# A Nanobody Facing an Alcohol Dehydrogenase Catalytic Domain-Containing Protein

The target is an alcohol dehydrogenase catalytic domain-containing protein from an unclassified *Microbacterium*.

Target sequence: MARAIVYTEFGSPDVLHLIEVPDPIALNGEAVVRIEAAGVNPIDAKLRSAKRPSPPITEPRGVGFDGAGVIESLGDDVEAFAVGDRVAIRDTVGTYASLLAVPVEMLVALP

Starting nanobody, with both chains numbered sequentially from their first residue: DVQLQASGGGSVQAGGSLRLSCVASQNISVFDSIGWYRQVPGSQRERVALIRNGRILYAGSVEGRFTISRDNAKNSIYLQMNNLKPEDSAVYYCRARGVLHYWGQGTQVTVSS

Predicted structure:
Amino acid sequence: MARAIVYTEFGSPDVLHLIEVPDPIALNGEAVVRIEAAGVNPIDAKLRSAKRPSPPITEPRGVGFDGAGVIESLGDDVEAFAVGDRVAIRDTVGTYASLLAVPVEMLVALP
Amino acid sequence: DVQLQASGGGSVQAGGSLRLSCVASQNISVFDSIGWYRQVPGSQRERVALIRNGRILYAGSVEGRFTISRDNAKNSIYLQMNNLKPEDSAVYYCRARGVLHYWGQGTQVTVSS
């Protein structure tokens, strides 16, 4: 089971909690990244507190818009990356998680 | 719990058109991405078209021929498929993705020469 930090109601940081989710699987053109670090952005708090307009919360909502980690698995037709590569994840919601499946277009190789 | 119901598949000759629909049991604007995937037997599902962060992403093989759209009031997404080719034959699935992932039942598209 993977783990993700979510909120199910708008509010202060106290609304954040950890849930278990199914391990993500990389589909064609995707990678599963084991996340080692996630960025903190002002927009995270604005969305959580509803200071910025947000849709109603009817599903657990993720946190984080960028992160970094190591590729754990790859789907078919991925040529630019290999398992074990260090990568940054850009423009992807839900980076406060242990594992995240992302299209490889959202990955940038790290030195 | 979110339910997705896909429809609109069928058989068509090459060059023809089909329109797929997917109705969600709740507000689709709450998801990080929504869209269409397809699968042929023996292969992984592949992304066809997504609406993600207000942007539309297409697989290169369908760009210019397929159009994804949504109607938030009806909790629905659509895939207009024009100029269909035999290689577009597959089971098409709609998906809503947030922290949790939801898949619709597949709808078969068959394109004959």
């Amino acid at each position: 089971m993977a783990r993700a930090i979510v909120y199910t109601e708008f509010g202060s940081p106290d609304v954040l909690h950890l849930i278990e989710v199914p391990d993500p699987i990389a589909l064609n053109g995707e990678a599963v990244v084991r996340i080692e670090a996630a960025g903190v952005n002002p927009i995270d708090a604005k969305l959580r507190s509803a200071k910025r307009p947000s849709p109603p919360i009817t599903e657990p909502r993720g946190v984080g818009f960028d992160g970094a980690g190591v590729i754990e698995s790859l789907g078919d037709d991925v040529e630019a990356f290999a398992v074990g590569d260090r990568v940054a994840i850009r423009d992807t919601v839900g980076t406060y998680a242990s594992l995240l499946a992302v299209p490889v277009e959202m990955l940038v190789a790290l030195p | 719990d979110v339910q997705l119901q896909a429809s609109g598949g069928g058989s068509v000759q090459a060059g023809g058109s089909l329109r797929l629909s997917c109705v969600a049991s709740q507000n689709i604007s709450v998801f990080d991405s929504i869209g269409w995937y397809r699968q042929v037997p023996g292969s992984q599902r592949e992304r066809v078209a997504l609406i993600r962060n207000g942007r539309i992403l297409y697989a290169g093989s369908v760009e210019g021929r397929f159009t994804i759209s949504r109607d938030n009031a009806k909790n629905s997404i659509y895939l207009q498929m024009n100029n269909l080719k035999p290689e577009d034959s597959a089971v098409y699935y709609c998906r809503a993705r947030g922290v949790l992932h939801y898949w619709g039942q597949g709808t078969q598209v068959t394109v004959s020469s």

All structures and outcomes here are computed, not measured: "favored" and "disfavored" report how a structure prediction model rates each variant's interface, and whether any of these proteins really binds is unknown.

## 1. Q26S, V30T, D32S and L100I

This variant carries three substitutions in CDR1 and one in CDR3, and the calculation is indifferent to it, rating it level with the starting design. The starting design therefore remains the working design.

The contacts suggest a trade. Q26 hydrogen-bonds to the target's T58, and S26 reaches nothing steadily. V30 only grazes the target's loop from P55 to R61, whereas T30 forms hydrogen bonds to the backbone of P56 and T58 and to R61, and also packs against E59. At position 32, the aspartate's packing on target V93 fades to a light touch with serine. In CDR3, I100 keeps the contact with target P60 but loses the one with V21. A plausible reading is that the polar gains at position 30 offset the losses elsewhere.

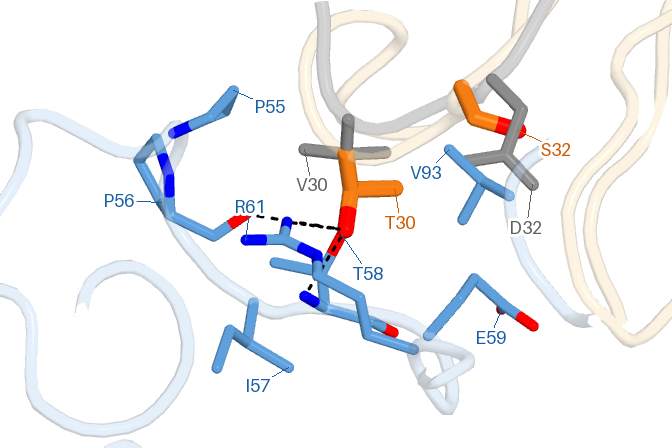
V30T and D32S beside target residues P55, P56, T58, E59, R61 and V93, with the old side chains in gray, the new ones in orange and the target in blue. The close-ups each come from a single predicted structure, whose polar contacts are dashed; the description keeps to bonds found in a majority of the models.

## 2. S29G and Y102I

One substitution falls in CDR1 and the other in CDR3, and together they are strongly disfavored. Neither is kept.

S29 makes only slight contact with the target's P55, so glycine gives up little there. Y102 does more: it packs on target E59 and hydrogen-bonds to it, and I102 does neither. F31, a CDR1 neighbor in the interface, also loses its packing on E59. Isoleucine has no polar group to offer a glutamate, which probably accounts for much of the loss, though the pair was not separated.

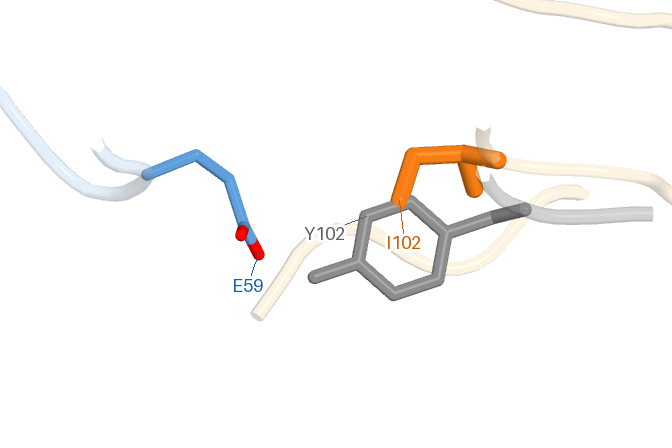
Y102I beside target residue E59.

## 3. D32L and V99D

Here a CDR1 aspartate becomes greasy and a CDR3 valine becomes charged. The calculation disfavors the pair heavily, and the working design stands.

In the working design, D32 lies against the target's V93, while V99 packs on V6 and R61. For the variant, the model finds no binding arrangement it trusts, so there are no new contacts to compare. One possible cause is the negative charge that V99D brings close to the nonpolar V6, but D32L could equally contribute.

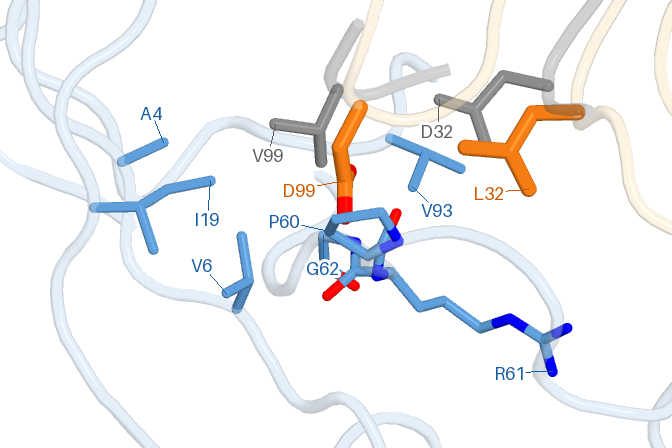
D32L and V99D, laid onto the earlier design's pose, near target residues V6, P60, R61 and V93.

## 4. D32N and L100H

D32N removes a charge in CDR1, and L100H replaces a hydrophobic side chain in CDR3 with a polar ring. This combination is also disfavored by a wide margin and is set aside.

L100 normally packs on the target's V21 and P60, and D32 on V93. Once more the model cannot settle on a reliable placement, so the fate of these contacts is unknown. Histidine is a poorer match than leucine for a nonpolar surface, which makes L100H a reasonable suspect, but this variant alone cannot clear D32N.

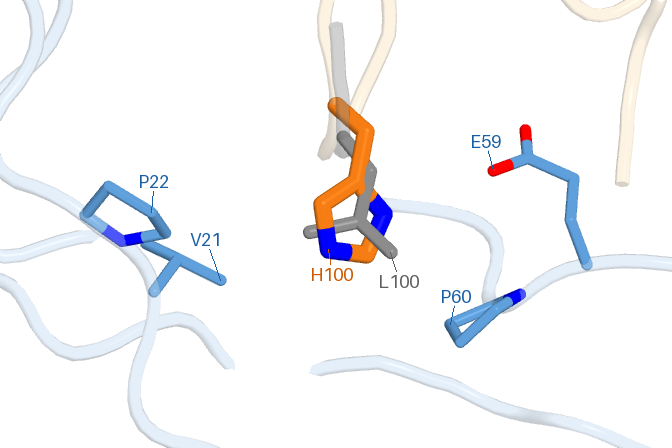
L100H near target residues V21, P22, E59 and P60.

## 5. F31L, D32Y, N53I and R97S

Four substitutions spread over all three CDRs leave the prediction essentially where it was, neither favored nor disfavored. None is adopted.

The contacts, by contrast, change a good deal. F31 packs on target E59, while L31 turns to L47, R61 and V93. Y32 takes up the packing on E59 and hydrogen-bonds to the backbone of P60. I53 settles on F65 and V93, where N53 had made only light contact with D91 and V93. On the other side of the ledger, S97 loses the hydrogen bond that R97 makes to the backbone of A101, Q26 loses its bond to T58, and L100 comes away from V21. New contacts, even several of them, need not improve a prediction when others are given up.

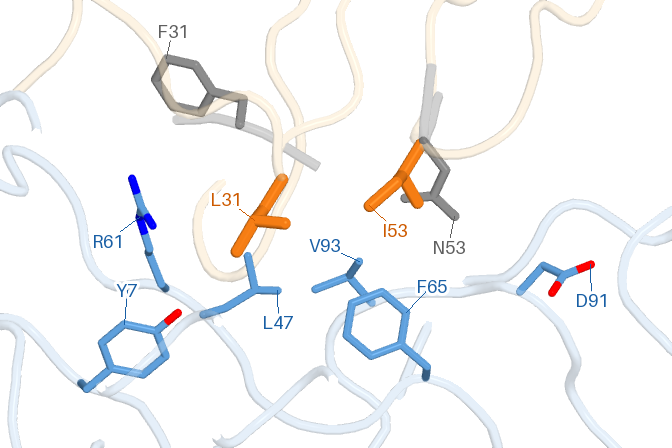
F31L and N53I, with the old binder laid onto the new pose, near target residues L47, R61, F65, D91 and V93.

## 6. S29Y, V30S, L57F and L100F

This variant places aromatic rings at three positions and a small polar residue at a fourth. It is favored by the calculation, and all four substitutions enter the working design.

In CDR1, Y29 packs on the target's P55, which S29 hardly reached. S30 hydrogen-bonds to the backbone of T58 and to R61 and packs on E59, replacing valine's loose contacts. In CDR2, F57 comes lightly against E105, where L57 had no steady partner. In CDR3, F100 keeps leucine's contacts with V21 and P60 and adds I19 and P22. The larger aromatic surface at position 100 suits this nonpolar patch and may explain part of the gain, although the four changes cannot be ranked.

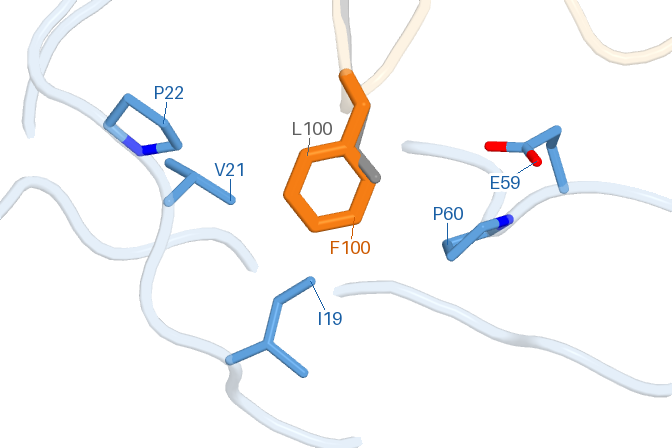
L100F near target residues I19, V21, P22 and P60.

## 7. F31L and R97Y

With one substitution in CDR1 and one in CDR3, this variant is strongly disfavored. F31 and R97 stay in place.

L31 still packs on target E59, as F31 does. Y97 loses R97's hydrogen bond to the backbone of A101, but S97 lost the same bond in an earlier variant without a penalty overall. Nearby, V2 no longer packs on E59, N27 loses its bond to T58, and S30 exchanges its bond to R61 for one to T58. These shifts do not fully explain so large a drop; the bulk of tyrosine at position 97 is one possibility.

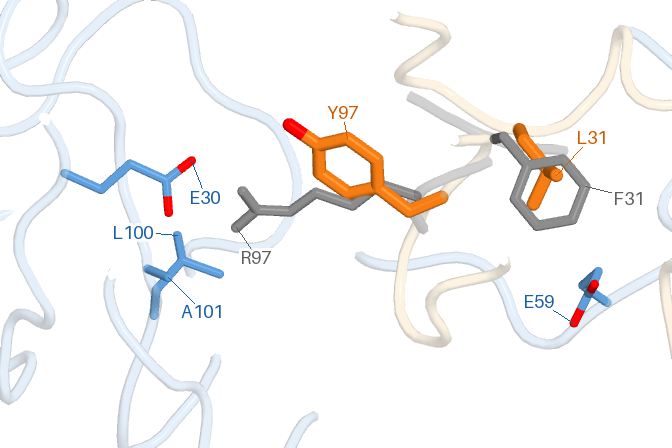
F31L and R97Y near target residues E59 and A101.

## 8. N27L, S30N, D32M and V99H

Three CDR1 positions and one CDR3 position change together, and the result is heavily disfavored. The working design is unchanged.

Before the substitutions, N27 hydrogen-bonds to the target's T58, S30 bonds to R61 and to the backbone of T58, D32 packs on V93, and V99 lies against V6, P60 and R61. Afterward, no dependable complex is predicted. Two of the changes put hydrophobic side chains where polar ones had been, and V99H does the reverse beside V6 and P60. Such mismatches may add up, but nothing here separates them.

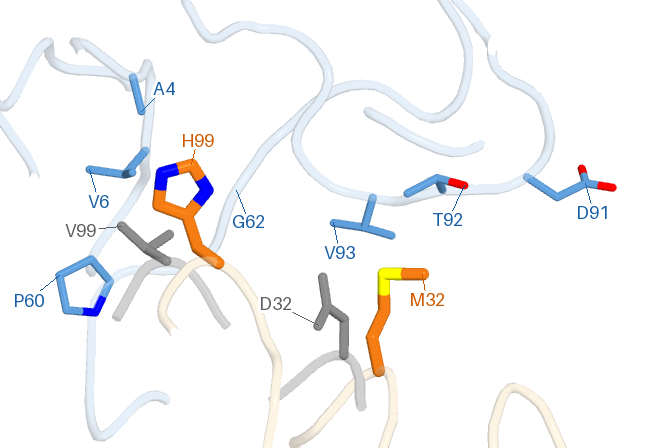
D32M and V99H near target residues V6, P60, G62 and V93.

## 9. Y29W, F31N, V99W and Y102R

The calculation disfavors this set of four, plainly though not as severely as some others. None of the substitutions is carried forward.

W99 gathers far more contact than V99, packing on target residues A4, V6, V21, P60, G62, G94 and L100 and hydrogen-bonding to the backbone of P60. Yet the whole binder shifts. W29 moves from P55 to R61, N31 leaves E59 for V93, and R102 has no steady partner where Y102 had both packed on and bonded to E59. The extra surface of one tryptophan evidently does not make up for the combined changes, perhaps because accommodating its bulk displaces other contacts.

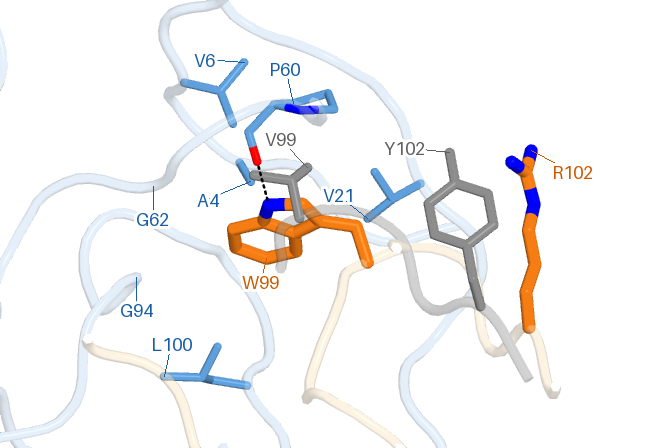
V99W and Y102R near target residues A4, V6, V21, P60, G62, G94 and L100.

## 10. S30N, N53G, V99I and F100L

These substitutions, each modest in size or character, are together strongly disfavored. The working design keeps S30, N53, V99 and F100.

N30 retains hydrogen bonds to the target's T58 and R61 but not serine's packing on E59. G53 loses light contacts with F65 and D91. I99 still packs on V6 and gains A4 and G62, while giving up P60 and R61. The clearest loss is at position 100: F100 packs on I19, V21, P22 and P60, but L100 holds only V21. The smaller side chain covers less of the nonpolar patch, a likely contributor among four candidates.

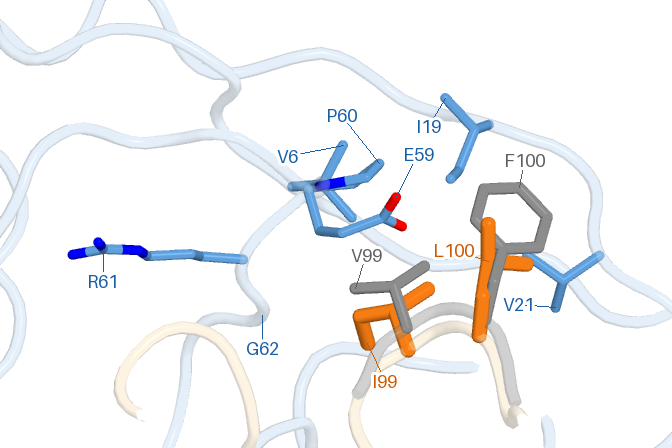
V99I and F100L near target residues V6, I19, V21, P60, R61 and G62.

## 11. F31N and D32P

Two neighboring CDR1 residues change, and the variant is disfavored by a large margin. Both substitutions are dropped.

F31 packs on the target's E59, and N31 makes no steady contact at all. P32, in contrast, still rests on V93 just as D32 does. The lost aromatic contact is therefore the visible defect. Proline also restricts the backbone, so its effect on the shape of the loop cannot be excluded.

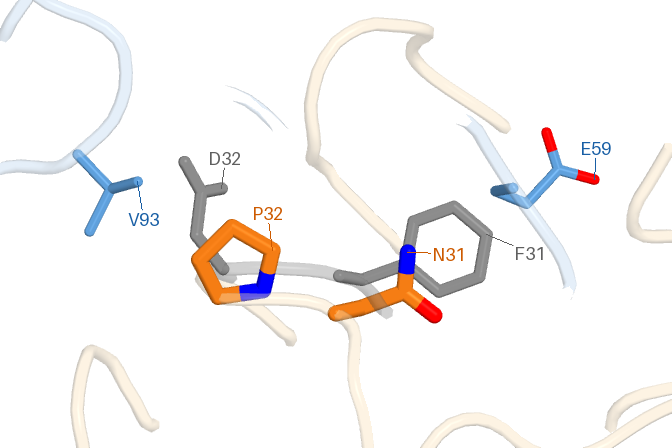
F31N and D32P near target residues E59 and V93.

## 12. N27I and R52S

A CDR1 asparagine becomes hydrophobic and a CDR2 arginine is cut short; the pair is disfavored. N27 and R52 remain.

N27 hydrogen-bonds to the target's T58, whereas I27 packs on P56 instead. R52 packs on M106, and S52 reaches nothing steadily. R47, in the framework, gains a salt bridge with E30 but loses its bond to the backbone of G29. Isoleucine cannot replace the polar side-chain bond of asparagine, and serine is too small to replace arginine's reach. Either loss could matter.

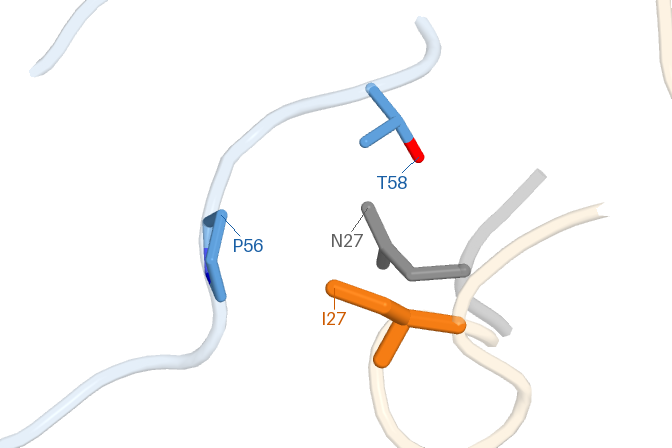
N27I near target residues P56 and T58.

## 13. N27D, S30T, F57L and Y102W

This variant touches all three CDRs and is likewise disfavored, so the working design does not move.

D27 loses the hydrogen bond to target T58. T30 packs only on P55, without serine's bonds to T58 and R61 or its contact with E59. L57 packs on M106, where F57 had lightly touched E105. W102 still packs on E59 but lacks tyrosine's hydrogen bond to it. The common thread is lost polar contact, which probably outweighs a new salt bridge between the binder's R95 and the target's E30.

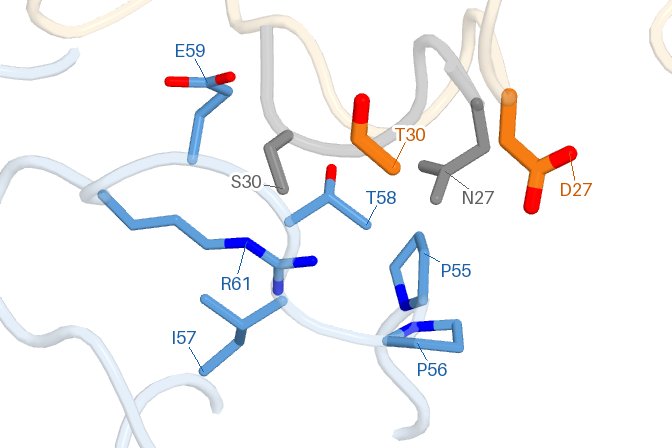
N27D and S30T near target residues P55, P56, T58, E59 and R61.

## 14. D32N and R97A

One substitution removes a negative charge from CDR1, and the other trims a long CDR3 side chain. The calculation favors the pair, and both become part of the working design.

N32 still packs on the target's V93 and now also hydrogen-bonds to its backbone. A97 gives up R97's bond to the backbone of A101, so that bond appears dispensable. Nearby, Y29 extends its packing to S54 and R61, and N27 exchanges its bond to T58 for one to the backbone of P56. Asparagine keeps the polarity of aspartate without its charge, which may suit this spot. Its success here also shifts suspicion for the earlier failure of D32N with L100H toward the histidine.

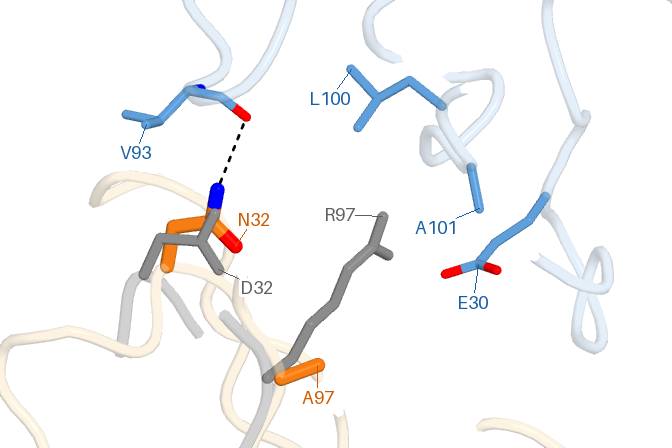
D32N and R97A near target residues V93 and A101.

## 15. Y29L, R55M, F100K and Y102H

Four substitutions, three of them replacing aromatic residues, leave this variant strongly disfavored. None is retained.

In the working design, Y29 packs on the target's S54, P55 and R61, R55 on M106, F100 on I19, V21, P22 and P60, and Y102 on E59, to which it also hydrogen-bonds. The model offers no trustworthy pose for the variant. F100K is the starkest mismatch, since it sets a positive charge against a largely nonpolar patch, but its share of the damage cannot be isolated.

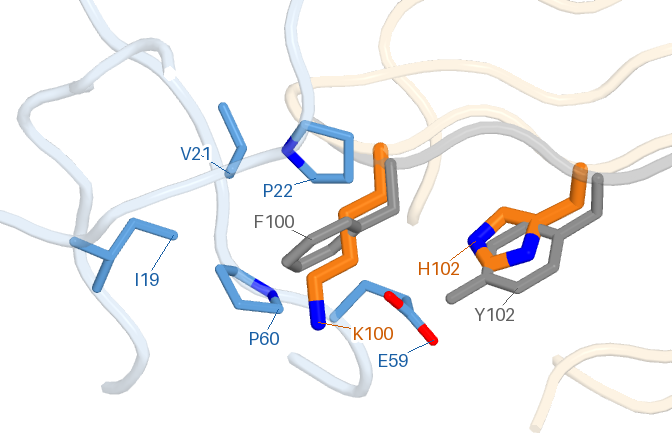
F100K and Y102H near target residues I19, V21, P22, E59 and P60.

## 16. R52T and R55W

Both substitutions replace CDR2 arginines, and the calculation favors the result. T52 and W55 join the working design.

R52 hydrogen-bonds to the target's T92 and to the backbone of A101 while packing on P103 and M106. T52 gives up the bonds but keeps the packing. R55 packs on M106; W55 does the same and adds a hydrogen bond to D91. Tryptophan can combine broad nonpolar contact with a polar bond, a good match for a methionine beside an aspartate. R95 also gains a salt bridge with E30, so the improvement need not come from CDR2 alone.

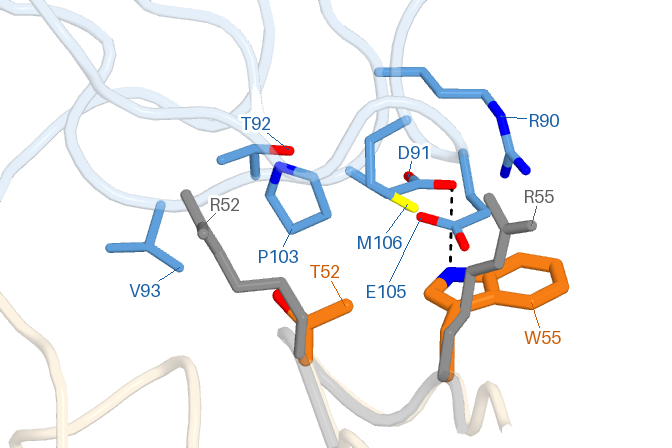
R52T and R55W near target residues D91, T92, P103 and M106.

## 17. Y29H, S30R, F57L and R95D

This set alters each CDR and is heavily disfavored. The working design is left as it was.

Y29 packs on the target's S54, P55 and R61. S30 hydrogen-bonds to R61 and to the backbone of E59, F57 packs on E105 and M106, and R95 forms a salt bridge with E30. No credible pose emerges for the variant. Two of the changes invite repulsion between like charges, with R30 close to target R61 and D95 close to target E30. That is a sensible explanation, though not a proven one.

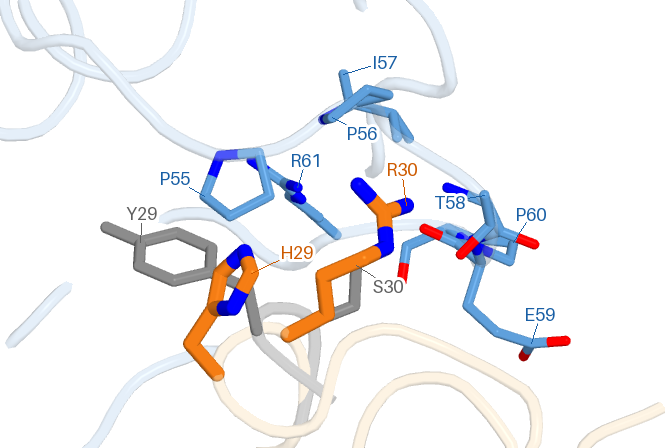
Y29H and S30R, laid onto the earlier design's pose, near target residues P55, P56, T58, E59, P60 and R61.

## What this target wants from a binder

The variant with R52T and R55W is the overall best. It also carries S29Y, V30S, D32N, L57F, R97A and L100F, and the calculation favors it far above the starting design.

Final sequence: DVQLQASGGGSVQAGGSLRLSCVASQNIYSFNSIGWYRQVPGSQRERVALITNGWIFYAGSVEGRFTISRDNAKNSIYLQMNNLKPEDSAVYYCRAAGVFHYWGQGTQVTVSS

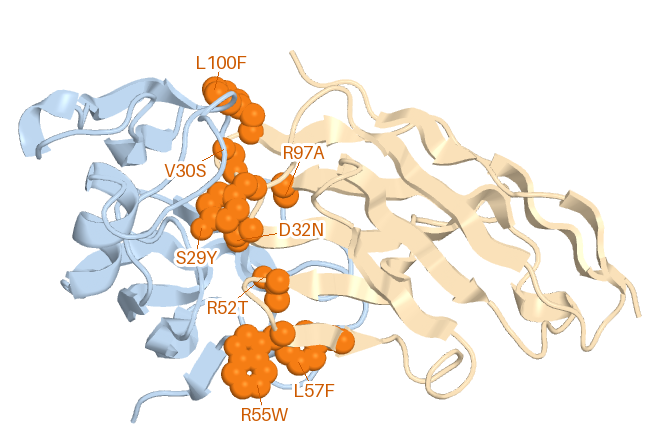
The whole final complex, with the target in pale blue, the binder in pale orange, and the side chains that differ from the start as orange spheres.

The predictions favor a hydrophobic, preferably aromatic side chain at position 100, facing the target's I19, V21 and P60. Isoleucine was tolerated once in place of leucine, but variants with histidine, lysine or, later, leucine all fared badly. V99 beside it seems best left alone: aspartate, histidine, tryptophan and isoleucine each appeared only in disfavored variants.

Around target E59, the predictions favor Y102, which offers both a ring and a hydrogen bond; all four replacements came in disfavored company. F31 packs on the same glutamate. Leucine there gave mixed results, and asparagine did poorly twice.

The rest of CDR1 favors tyrosine at 29, against P55 and R61, and a small polar serine at 30. Position 32 accepts asparagine beside V93, while leucine, methionine and proline coincided with large losses. N27 is worth keeping, since leucine, isoleucine and aspartate brought no gain.

In CDR2, W55 and F57 suit the surface around M106, with T52 packing alongside. At position 97 small residues are acceptable, and tyrosine is doubtful. Charge should complement the target: R95 pairs with E30, and R47, which was never varied, pairs with E105.

What to avoid is charge placed against the nonpolar patch, like charges brought together, and added bulk that costs established contacts. Because every variant combined several substitutions, these remain preferences of the model, and testing the changes singly would sharpen them.